The binder, an antibody Fv, covered a largely helical surface of GfV-B65-ORF1 from Ichnoviriform, where a hydrophobic patch gave way to polar side chains and an adjoining loop. Every statement about binding here rests on computed structures and outcomes, not on experiments.

Target sequence: MIICLSLFFRSSIATMSGHLGGSEWVDKLVADIIACDNELQAYTQLEKIGTDEKIKMATIRAKKEMLIVELRRAVRFWSVVPAYIKDIILSSTM

Starting design: VH: QVQLQQSGAEVKKPGESLKISCKGSGYDFTFHWIGWVRQMPGKGLEWMGIILPLVSLTRYSPSFQGQVTISADKSISTAYMQWSSLKASDTAMYYCARDIDEGDGLDFPFLIEAFDIWGQGTMVTVSS VL: DIQMTQSPSTLSASVGDRVTITCRASQSVRNNRAWYQQKPGKAPKLLIYQASTLQSGVPSRFSGSESGTEFTLTISSLQPDDFATYYCQQYFGGIFTFGQGTKLEIK

Computed backbone of the complex, before any changes:
């Protein structure tokens, strides 16, 4: 864990600079989160779930949680965050 | 009243391009998946693809991948399907349809289930 | 790839009859199975979704059920308005699959 202050400052600046294409990036994050949910939907439809399916579901859930972290960061400095984005972000804390 | 209004019938020649539209009204267009379904004369229903206008998340049937482009303009509540080069075999009725899910699932707010509202259809005729 | 077969292709019946239409899919799944009614020159109309849930405004003589790879539409007492073509549909793994259709005709 190296120089957290320097990395944090760069990350904050990169996030603000990334805001130049910010709505496209946020749309991509939201789309990827929804795609994770659609993949998970298929597993809820299976009559029988084995170890392989449980591992894949856990992997998709972990990917979704990472995307939500990035989404929270991408909208950190928005003056208004749409309700659907707030709902997505809140779903991860529970 | 929840409605999907499709663009009018088209008569085209092979090789021509075409873009047909599907305008939603009476509900929040951006939060519902819109599917496209082909019905060839005298035949059954064929799913072509689906889009979520909120973020332009698009999925195609393997049978139609690369043959059409599905898009949406959420600012005018309109979905589109487009061919770059029509063939005679594209002669069919084309429906757009809304997925019933209203995003009420706590874990999965944008699920895909079934089509509850259908447009009136756009007849596309492609002949020399 | 999900394979799906709807049977019968054509069904002749009389007003008052009980009829059943069946779809068989290649994979044992649940939910996200639907039934549509289509009359000539009209768009399809949703009857049943999630295998057994009746769409608002659909008469209670329509019902749906599923077991593993099969799902069925039943009309308990056929009415004149019910003569139409019926399609099953399944959504699974990112794919919508429609059955080939069943034309329900007056005997």
């Amino acid at each position: 864990m190296i120089i957290c202050l320097s990395l944090f400052f760069r990350s904050s600046i990169a996030t603000m600079s990334g805001h130049l294409g910010g709505s496209e990036w946020v749309d991509k994050l939201v789309a990827d989160i929804i795609a994770c949910d659609n993949e998970l939907q298929a597993y809820t439809q299976l009559e029988k779930i084995g170890t392989d399916e449980k591992i894949k579901m856990a992997t998709i859930r972990a990917k979704k949680e990472m995307l939500i972290v990035e989404l929270r960061r991408a909208v950190r400095f928005w003056s208004v965050v749409p309700a659907y984005i707030k709902d997505i972000i809140l779903s991860s804390t529970m | 009243q929840v409605q999907l209004q499709q663009s009018g019938a088209e008569v085209k020649k092979p090789g021509e391009s075409l873009k047909i539209s599907c305008k939603g009204s009476g509900y929040d267009f951006t939060f519902h998946w819109i599917g496209w379904v082909r019905q060839m004369p005298g035949k059954g229903l064929e799913w072509m693809g689906i889009i979520l206008p909120l973020v332009s998340l698009t999925r195609y049937s393997p049978s139609f991948q690369g043959q059409v482009t599905i898009s949406a303009d959420k600012s005018i509540s309109t979905a589109y399907m487009q061919w770059s080069s029509l063939k005679a075999s594209d002669t069919a009725m084309y429906y757009c349809a809304r997925d019933i899910d209203e995003g009420d699932g706590l874990d999965f707010p944008f699920l895909i289930e079934a089509f509850d509202i259908w447009g009136q259809g756009t007849m596309v005729t492609v002949s020399s | 790839d999900i394979q799906m077969t709807q049977s019968p292709s054509t069904l002749s019946a009389s007003v008052g009859d009980r009829v059943t239409i069946t779809c068989r899919a290649s994979q044992s799944v649940r939910n996200n199975r639907a039934w549509y009614q289509q009359k000539p020159g009209k768009a399809p109309k949703l009857l049943i979704y999630q295998a057994s849930t009746l769409q608002s405004g659909v008469p209670s003589r329509f019902s749906g059920s599923e077991s593993g790879t099969e799902f069925t539409l039943t009309i308990s007492s056929l009415q004149p308005d019910d003569f139409a073509t019926y399609y099953c549909q399944q959504y699974f793994g990112g794919i919508f699959t429609f059955g080939q259709g069943t034309k329900l005709e007056i005997k």

The prefixes H: and L: mark heavy- and light-chain residues, numbered sequentially along each chain rather than by an antibody scheme; residues without a prefix belong to the target.

In the starting model, H:F31 of CDR-H1 and H:L54 of CDR-H2 lay against Y84, while H:L52, H:V55 and H:L57 covered the helix from D27 to I34. CDR-H3 continued along that helix to Q41, and the light chain gathered around Q45. Each mutant was made from, and compared with, the working design, meaning the best design up to that point.

The first mutant, with F to Y at position H:31, L to Y at H:52 and F to I at L:92, ranked far worse. The original residues had packed against Y84, I34 and the A42, Q45 and L46 cluster, respectively. The mutant could not be placed reliably on the target, so its new contacts were unknown. Disturbing several nonpolar contacts at once may have been too much.

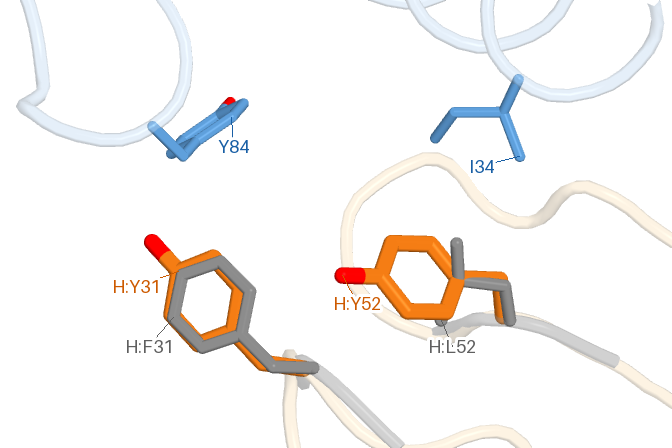
F to Y at H:31 and L to Y at H:52, overlaid on the earlier pose near I34 and Y84, with old side chains gray, new ones orange and target residues blue. Each close-up shows one of several predicted models, with close polar atoms joined by dashes; only those that persist from model to model count as bonds in the text.

Combining V to F at position H:55, V to M at L:29 and R to Q at L:30 gave a mutant that scored far below the working design. H:V55 had nestled against D27, V30 and A31, where a ring might not fit. In CDR-L1, L:V29 had grazed Q45, while L:R30 had hydrogen-bonded to it and rested on E47, an acid suited to arginine. No dependable binding mode emerged to separate these effects.

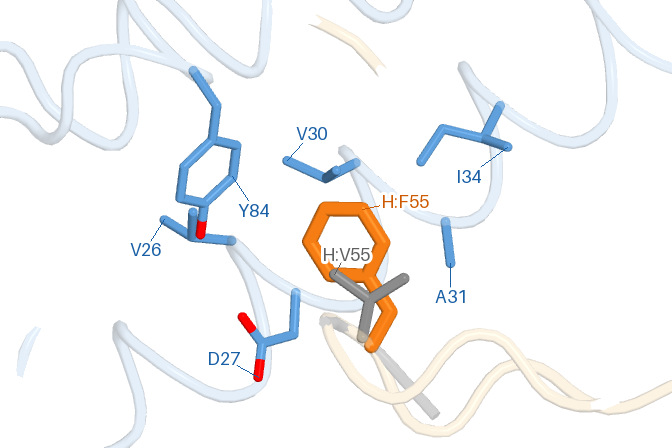
V to F at H:55, overlaid on the earlier pose near D27, V30 and A31.

V to Q at position H:55 with N to H at L:31 came out far behind in the prediction, and its placement was uncertain. L:N31 had only brushed Q45, making H:55 the likelier cause. Glutamine and phenylalanine are both larger than valine, which suggested limited room against this helix, although neither was tested alone.

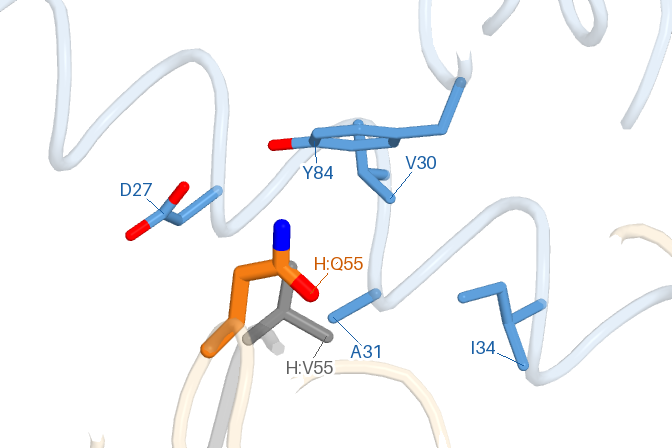
V to Q at H:55, overlaid on the earlier pose near D27, V30 and A31.

D to N at position H:101 with Y to N at L:91 ranked about level with the working design. Neither residue at H:101 held a contact. In CDR-L3, L:N91 only skimmed Q45, where tyrosine had made a backbone hydrogen bond. H:I112 lost its bond to Q41 and L:F92 its packing on Q45, while H:L111 gained packing on N38, perhaps in compensation. Neither substitution was kept.

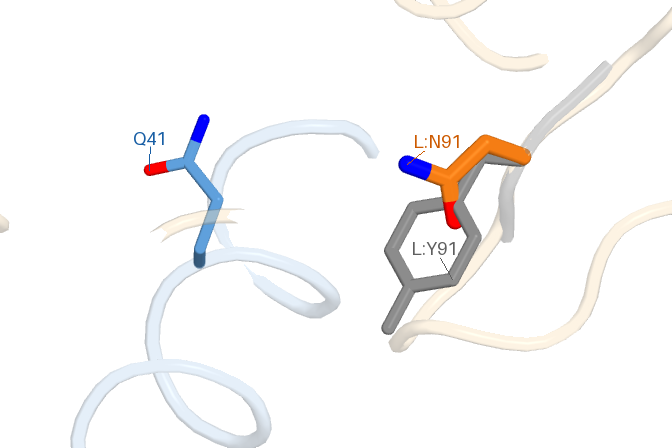
Y to N at L:91, shown with Q41.

A mutant bearing F to S at position H:110, I to F at H:112 and G to L at L:93 ranked far worse, with no trustworthy model of the complex. H:F110 had covered I34 and made a backbone hydrogen bond to N38; serine could preserve such a bond but offers little nonpolar surface. The other substitutions added bulk where H:I112 had bonded to Q41 and L:G93 had brushed A42, possibly crowding the helix.

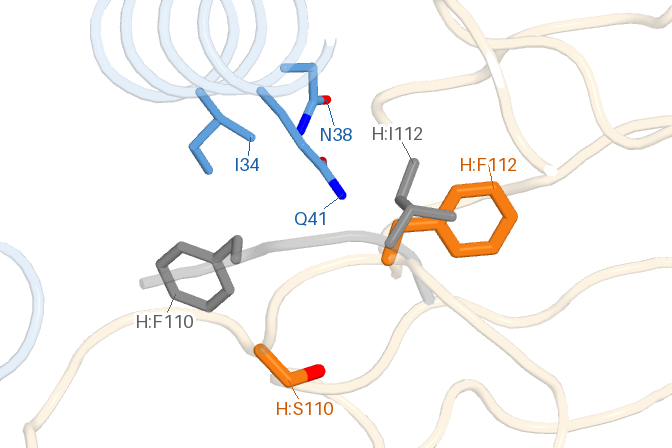
F to S at H:110 and I to F at H:112, overlaid on the earlier pose near I34, N38 and Q41.

With E to S at position H:102, D to P at H:107 and F to Y at H:110, the prediction was essentially unchanged. H:Y110 retained both the packing on I34 and the bond to N38, suggesting that either aromatic ring could serve. H:102 stayed out of contact, and the proline just reached D37. The working design remained the starting one.

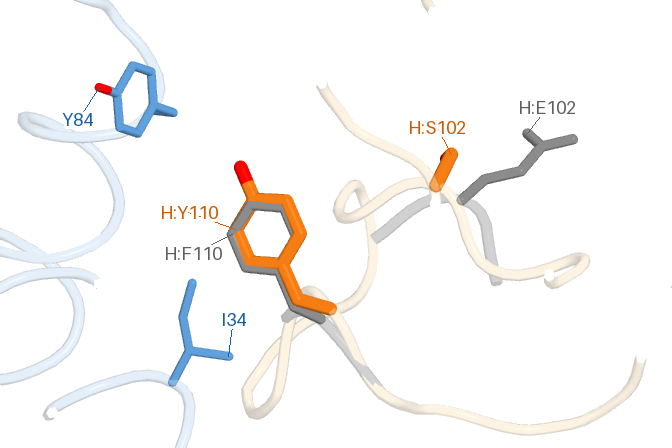
F to Y at H:110 and E to S at H:102, shown with I34 and Y84.

L to R at position H:57 with Y to L at L:91 scored far below the working design. A long, charged side chain replaced the leucine on I34, a plausible mismatch with that hydrophobic patch, and the residue whose backbone bond reached Q45 changed too. The complex was too uncertain to show which mattered.

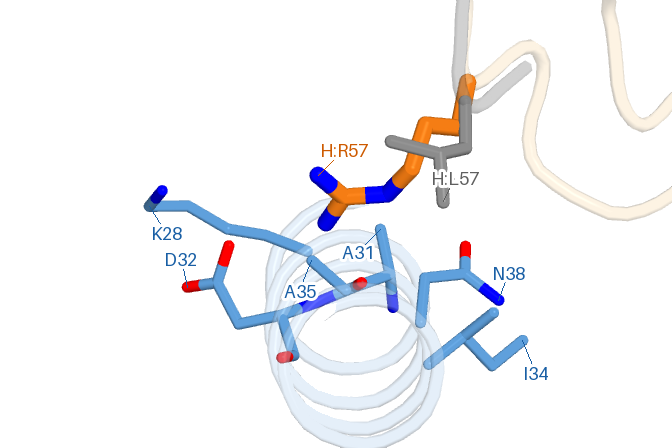
L to R at H:57, overlaid on the earlier pose near A31, I34 and A35.

D to P at position H:107, I to L at H:112 and G to A at L:93 came out ahead in the prediction and were all carried forward. The proline lightly touched K64 and S91, where aspartate had made no lasting contact. H:L112 preserved the backbone bond to Q41, and L:A93 brushed Q45 as well as A42. Proline and alanine may have stiffened their loops, but proline at H:107 had already appeared in a mutant that made no gain, so it could not be credited alone.

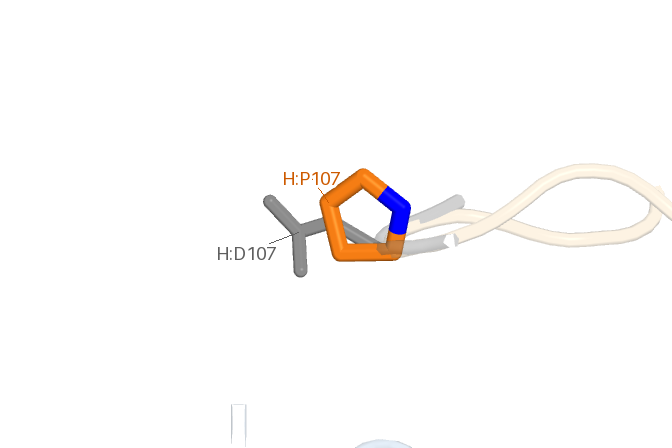
D to P at H:107, with no target residue near enough to draw.

The next mutant, with H to Y at position H:32, I to K at H:100 and D to H at H:101, ranked better and became the working design. None of these positions held a stable target contact before or after. Elsewhere, H:L57 gained packing on A31, H:L111 on D37, and H:F108 on I88 while leaving L40. The effect therefore seemed indirect, perhaps through loop shape or a more positive charge facing an acidic surface.

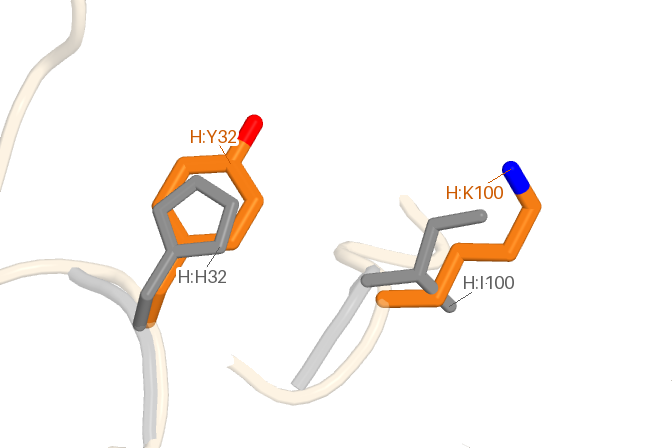
H to Y at H:32 and I to K at H:100, with no target residue near enough to draw.

L to D at position H:52, L to F at H:54 and P to S at H:107 together fell far behind in the prediction. In the working design, H:L52 skimmed I34, H:L54 lay on Y84 and H:P107 now rested on D87. The mutant's position could not be established. Placing an acid beside the hydrophobic I34 was one plausible cost, and losing the rigid proline another.

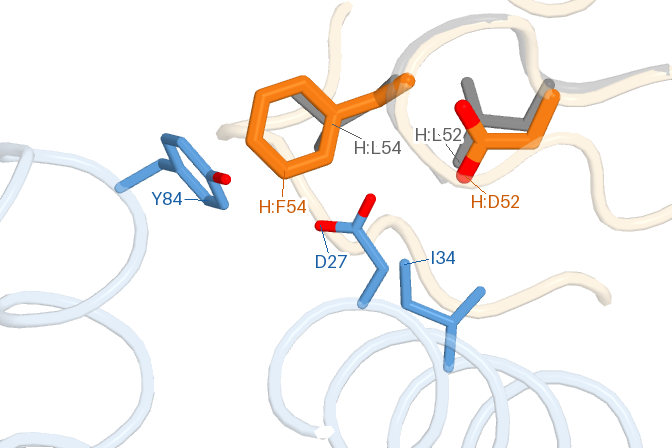
L to F at H:54 and L to D at H:52, overlaid on the earlier pose near D27, I34 and Y84.

Pairing L to S at position H:54 with R to Y at H:59 also ranked far worse and yielded no credible complex. Serine would probably leave much of the Y84 ring uncovered. H:R59 had only grazed A35 and N38, but its replacement removed a positive charge and may have contributed.

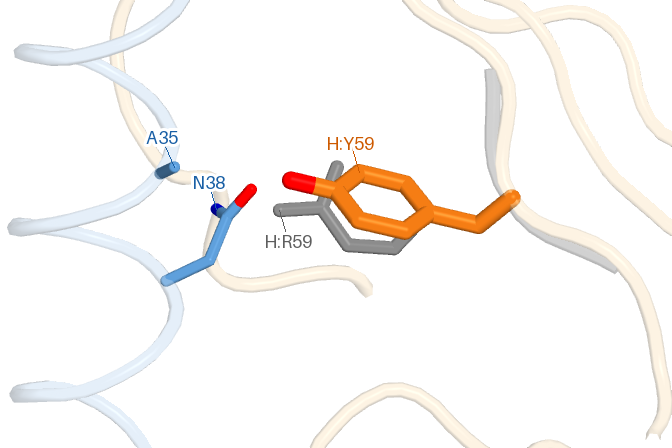
R to Y at H:59, overlaid on the earlier pose near A35 and N38.

L to V at position H:57 with Y to E at L:91 scored far below the working design. The shorter valine kept A31 but no longer reached I34, and L:E91 merely brushed Q45 without the backbone bond. CDR-H3 also lost packing on I88 and D37 and its bond to Q41, so the loosening appeared to spread beyond the substituted sites.

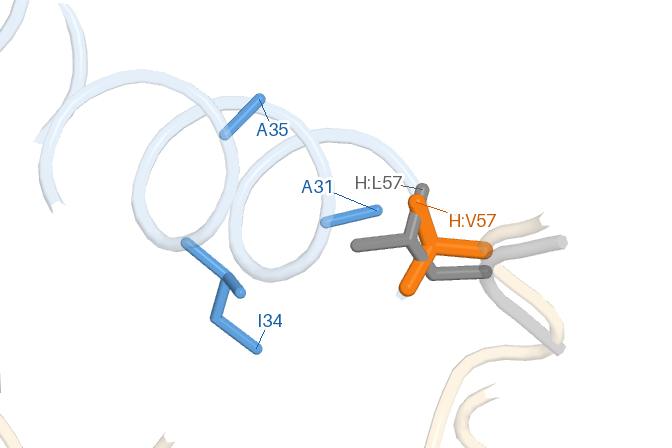
L to V at H:57, shown with A31, I34 and A35.

The mutant with F to N at position H:108 and F to L at L:92 ranked worse. H:F108 had bridged two helices through I33, I34, D37 and I88, whereas the small, polar asparagine only grazed D37. L:L92 held Q45 but gave up A42 and L46, and L:R30 lost a backbone bond to Q45. Both rings seemed to supply coverage that the smaller side chains could not.

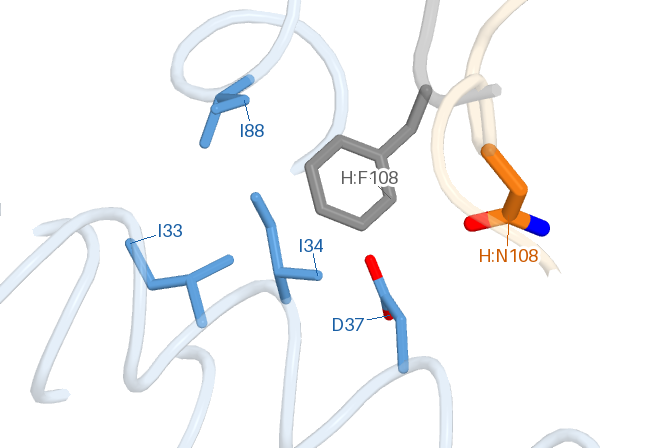
F to N at H:108, shown with I33, I34, D37 and I88.

L to I at position H:54 and L to V at H:112 came out far behind in the prediction. H:I54 still packed on Y84 and H:V112 still bonded to Q41; the only loss was the packing of H:F108 on I88. The contacts did not account for so large a drop.

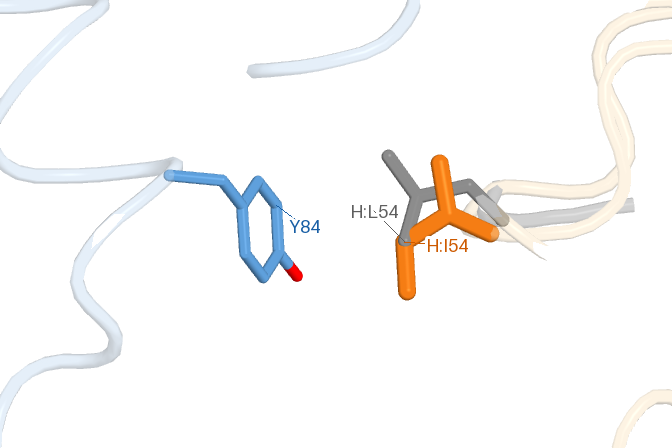
L to I at H:54, shown with Y84.

W to N at position H:33, P to K at H:107 and Y to S at L:91 ranked far worse. The light contact of H:W33 with I34 and N38 vanished, H:K107 did not replace the proline's packing on D87, and H:L111 left D37. L:S91 kept the backbone bond to Q45, showing that this bond did not require tyrosine. The tryptophan and proline may have helped to shape the binding loops.

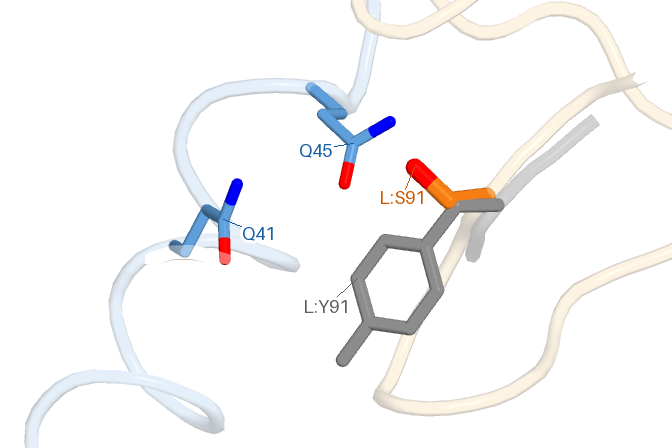
Y to S at L:91, shown with Q41 and Q45.

Introducing F to W at position H:108, L to F at H:112 and N to Y at L:31 put the mutant far below the working design. Tryptophan retained I88 but lost I33, I34 and D37, suggesting that the larger ring fitted poorly between the helices. H:F112 kept the Q41 bond and added packing on N38, while L:Y31 brushed T44 as well as Q45, but these additions did not make up the difference.

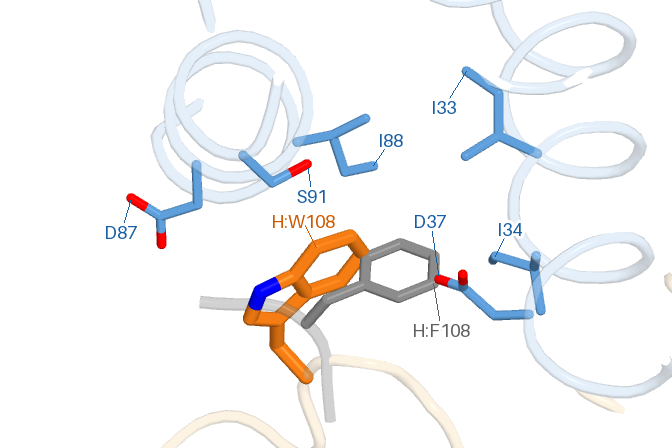
F to W at H:108, shown with I33, I34, D37 and I88.

D to R at position H:104 with P to R at H:109 scored above the working design, and both were adopted. H:104 remained out of contact. H:R109, unlike the proline, packed against the acidic D37, although it also approached the like-charged K64. H:L106 gained packing on D87, L90 and M94. Added positive charge and a rearranged CDR-H3 were both plausible explanations.

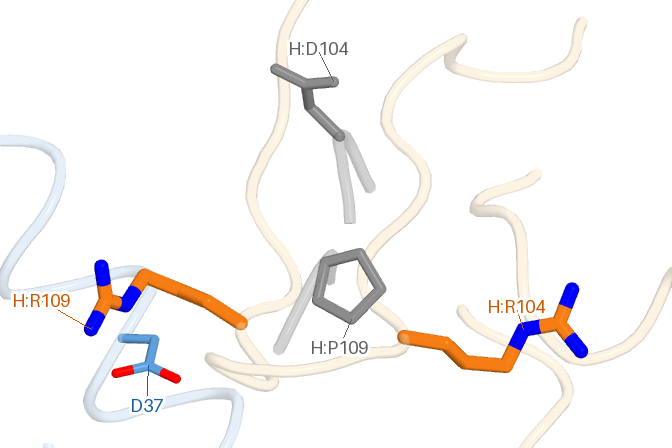
P to R at H:109 and D to R at H:104, shown with D37.

G to F at position H:105 with S to D at L:28 came out behind in the prediction. L:S28 had hydrogen-bonded to E47, and aspartate set a negative charge beside that acid instead. H:F105 lost the glycine's slight contact with D87 and S91, and H:L106 traded D87, L90 and M94 for S91, suggesting that glycine had allowed the loop to turn toward the target.

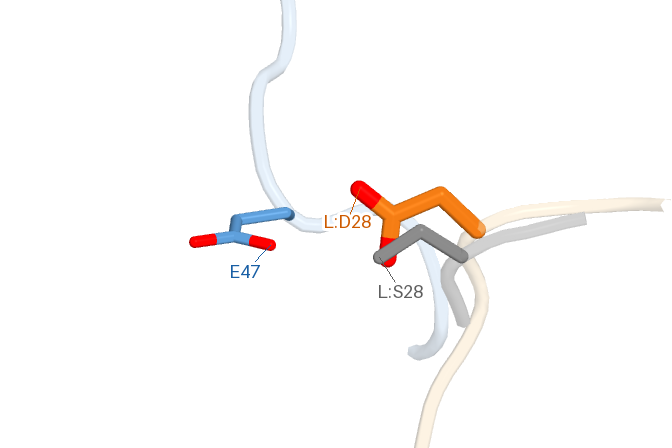
S to D at L:28, shown with E47.

The best design overall thus carried H:Y32, H:K100, H:H101, H:R104, H:P107, H:R109, H:L112 and L:A93. It ranked far better than the start, with a confidently predicted interface.

Final design: VH: QVQLQQSGAEVKKPGESLKISCKGSGYDFTFYWIGWVRQMPGKGLEWMGIILPLVSLTRYSPSFQGQVTISADKSISTAYMQWSSLKASDTAMYYCARDKHEGRGLPFRFLLEAFDIWGQGTMVTVSS VL: DIQMTQSPSTLSASVGDRVTITCRASQSVRNNRAWYQQKPGKAPKLLIYQASTLQSGVPSRFSGSESGTEFTLTISSLQPDDFATYYCQQYFAGIFTFGQGTKLEIK

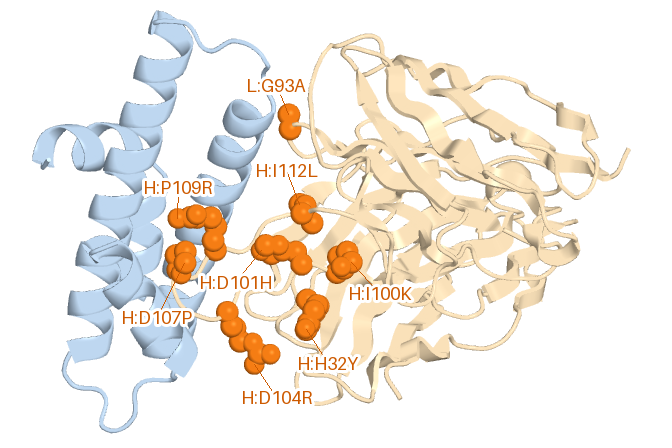
The final complex, with the target pale blue, the binder pale orange and the side chains that differ from the start as orange spheres.

The predictions favored keeping the nonpolar cover of this surface: leucines at H:52 and H:57 and an aromatic ring at H:110 over I34, a compact valine at H:55, and H:F31 and H:L54 against Y84. They favored phenylalanine at H:108, bridging I34 and I88, and at L:92, spanning A42, Q45 and L46, with H:L106 and H:P107 extending the cover to M94. The polar stretch was held by backbone hydrogen bonds from H:110 to N38, H:112 to Q41, and L:30 and L:91 to Q45, with a small hydrogen-bonding side chain at L:28 for E47. A more positive CDR-H3, including H:R109 at D37, accompanied predicted gains.

The predictions disfavored charged or polar residues on the hydrophobic patch, larger side chains at H:55, smaller or larger ones at H:108, bulk at H:105 and an acid facing E47. Because substitutions were always made in groups, these preferences at individual positions remained inferences.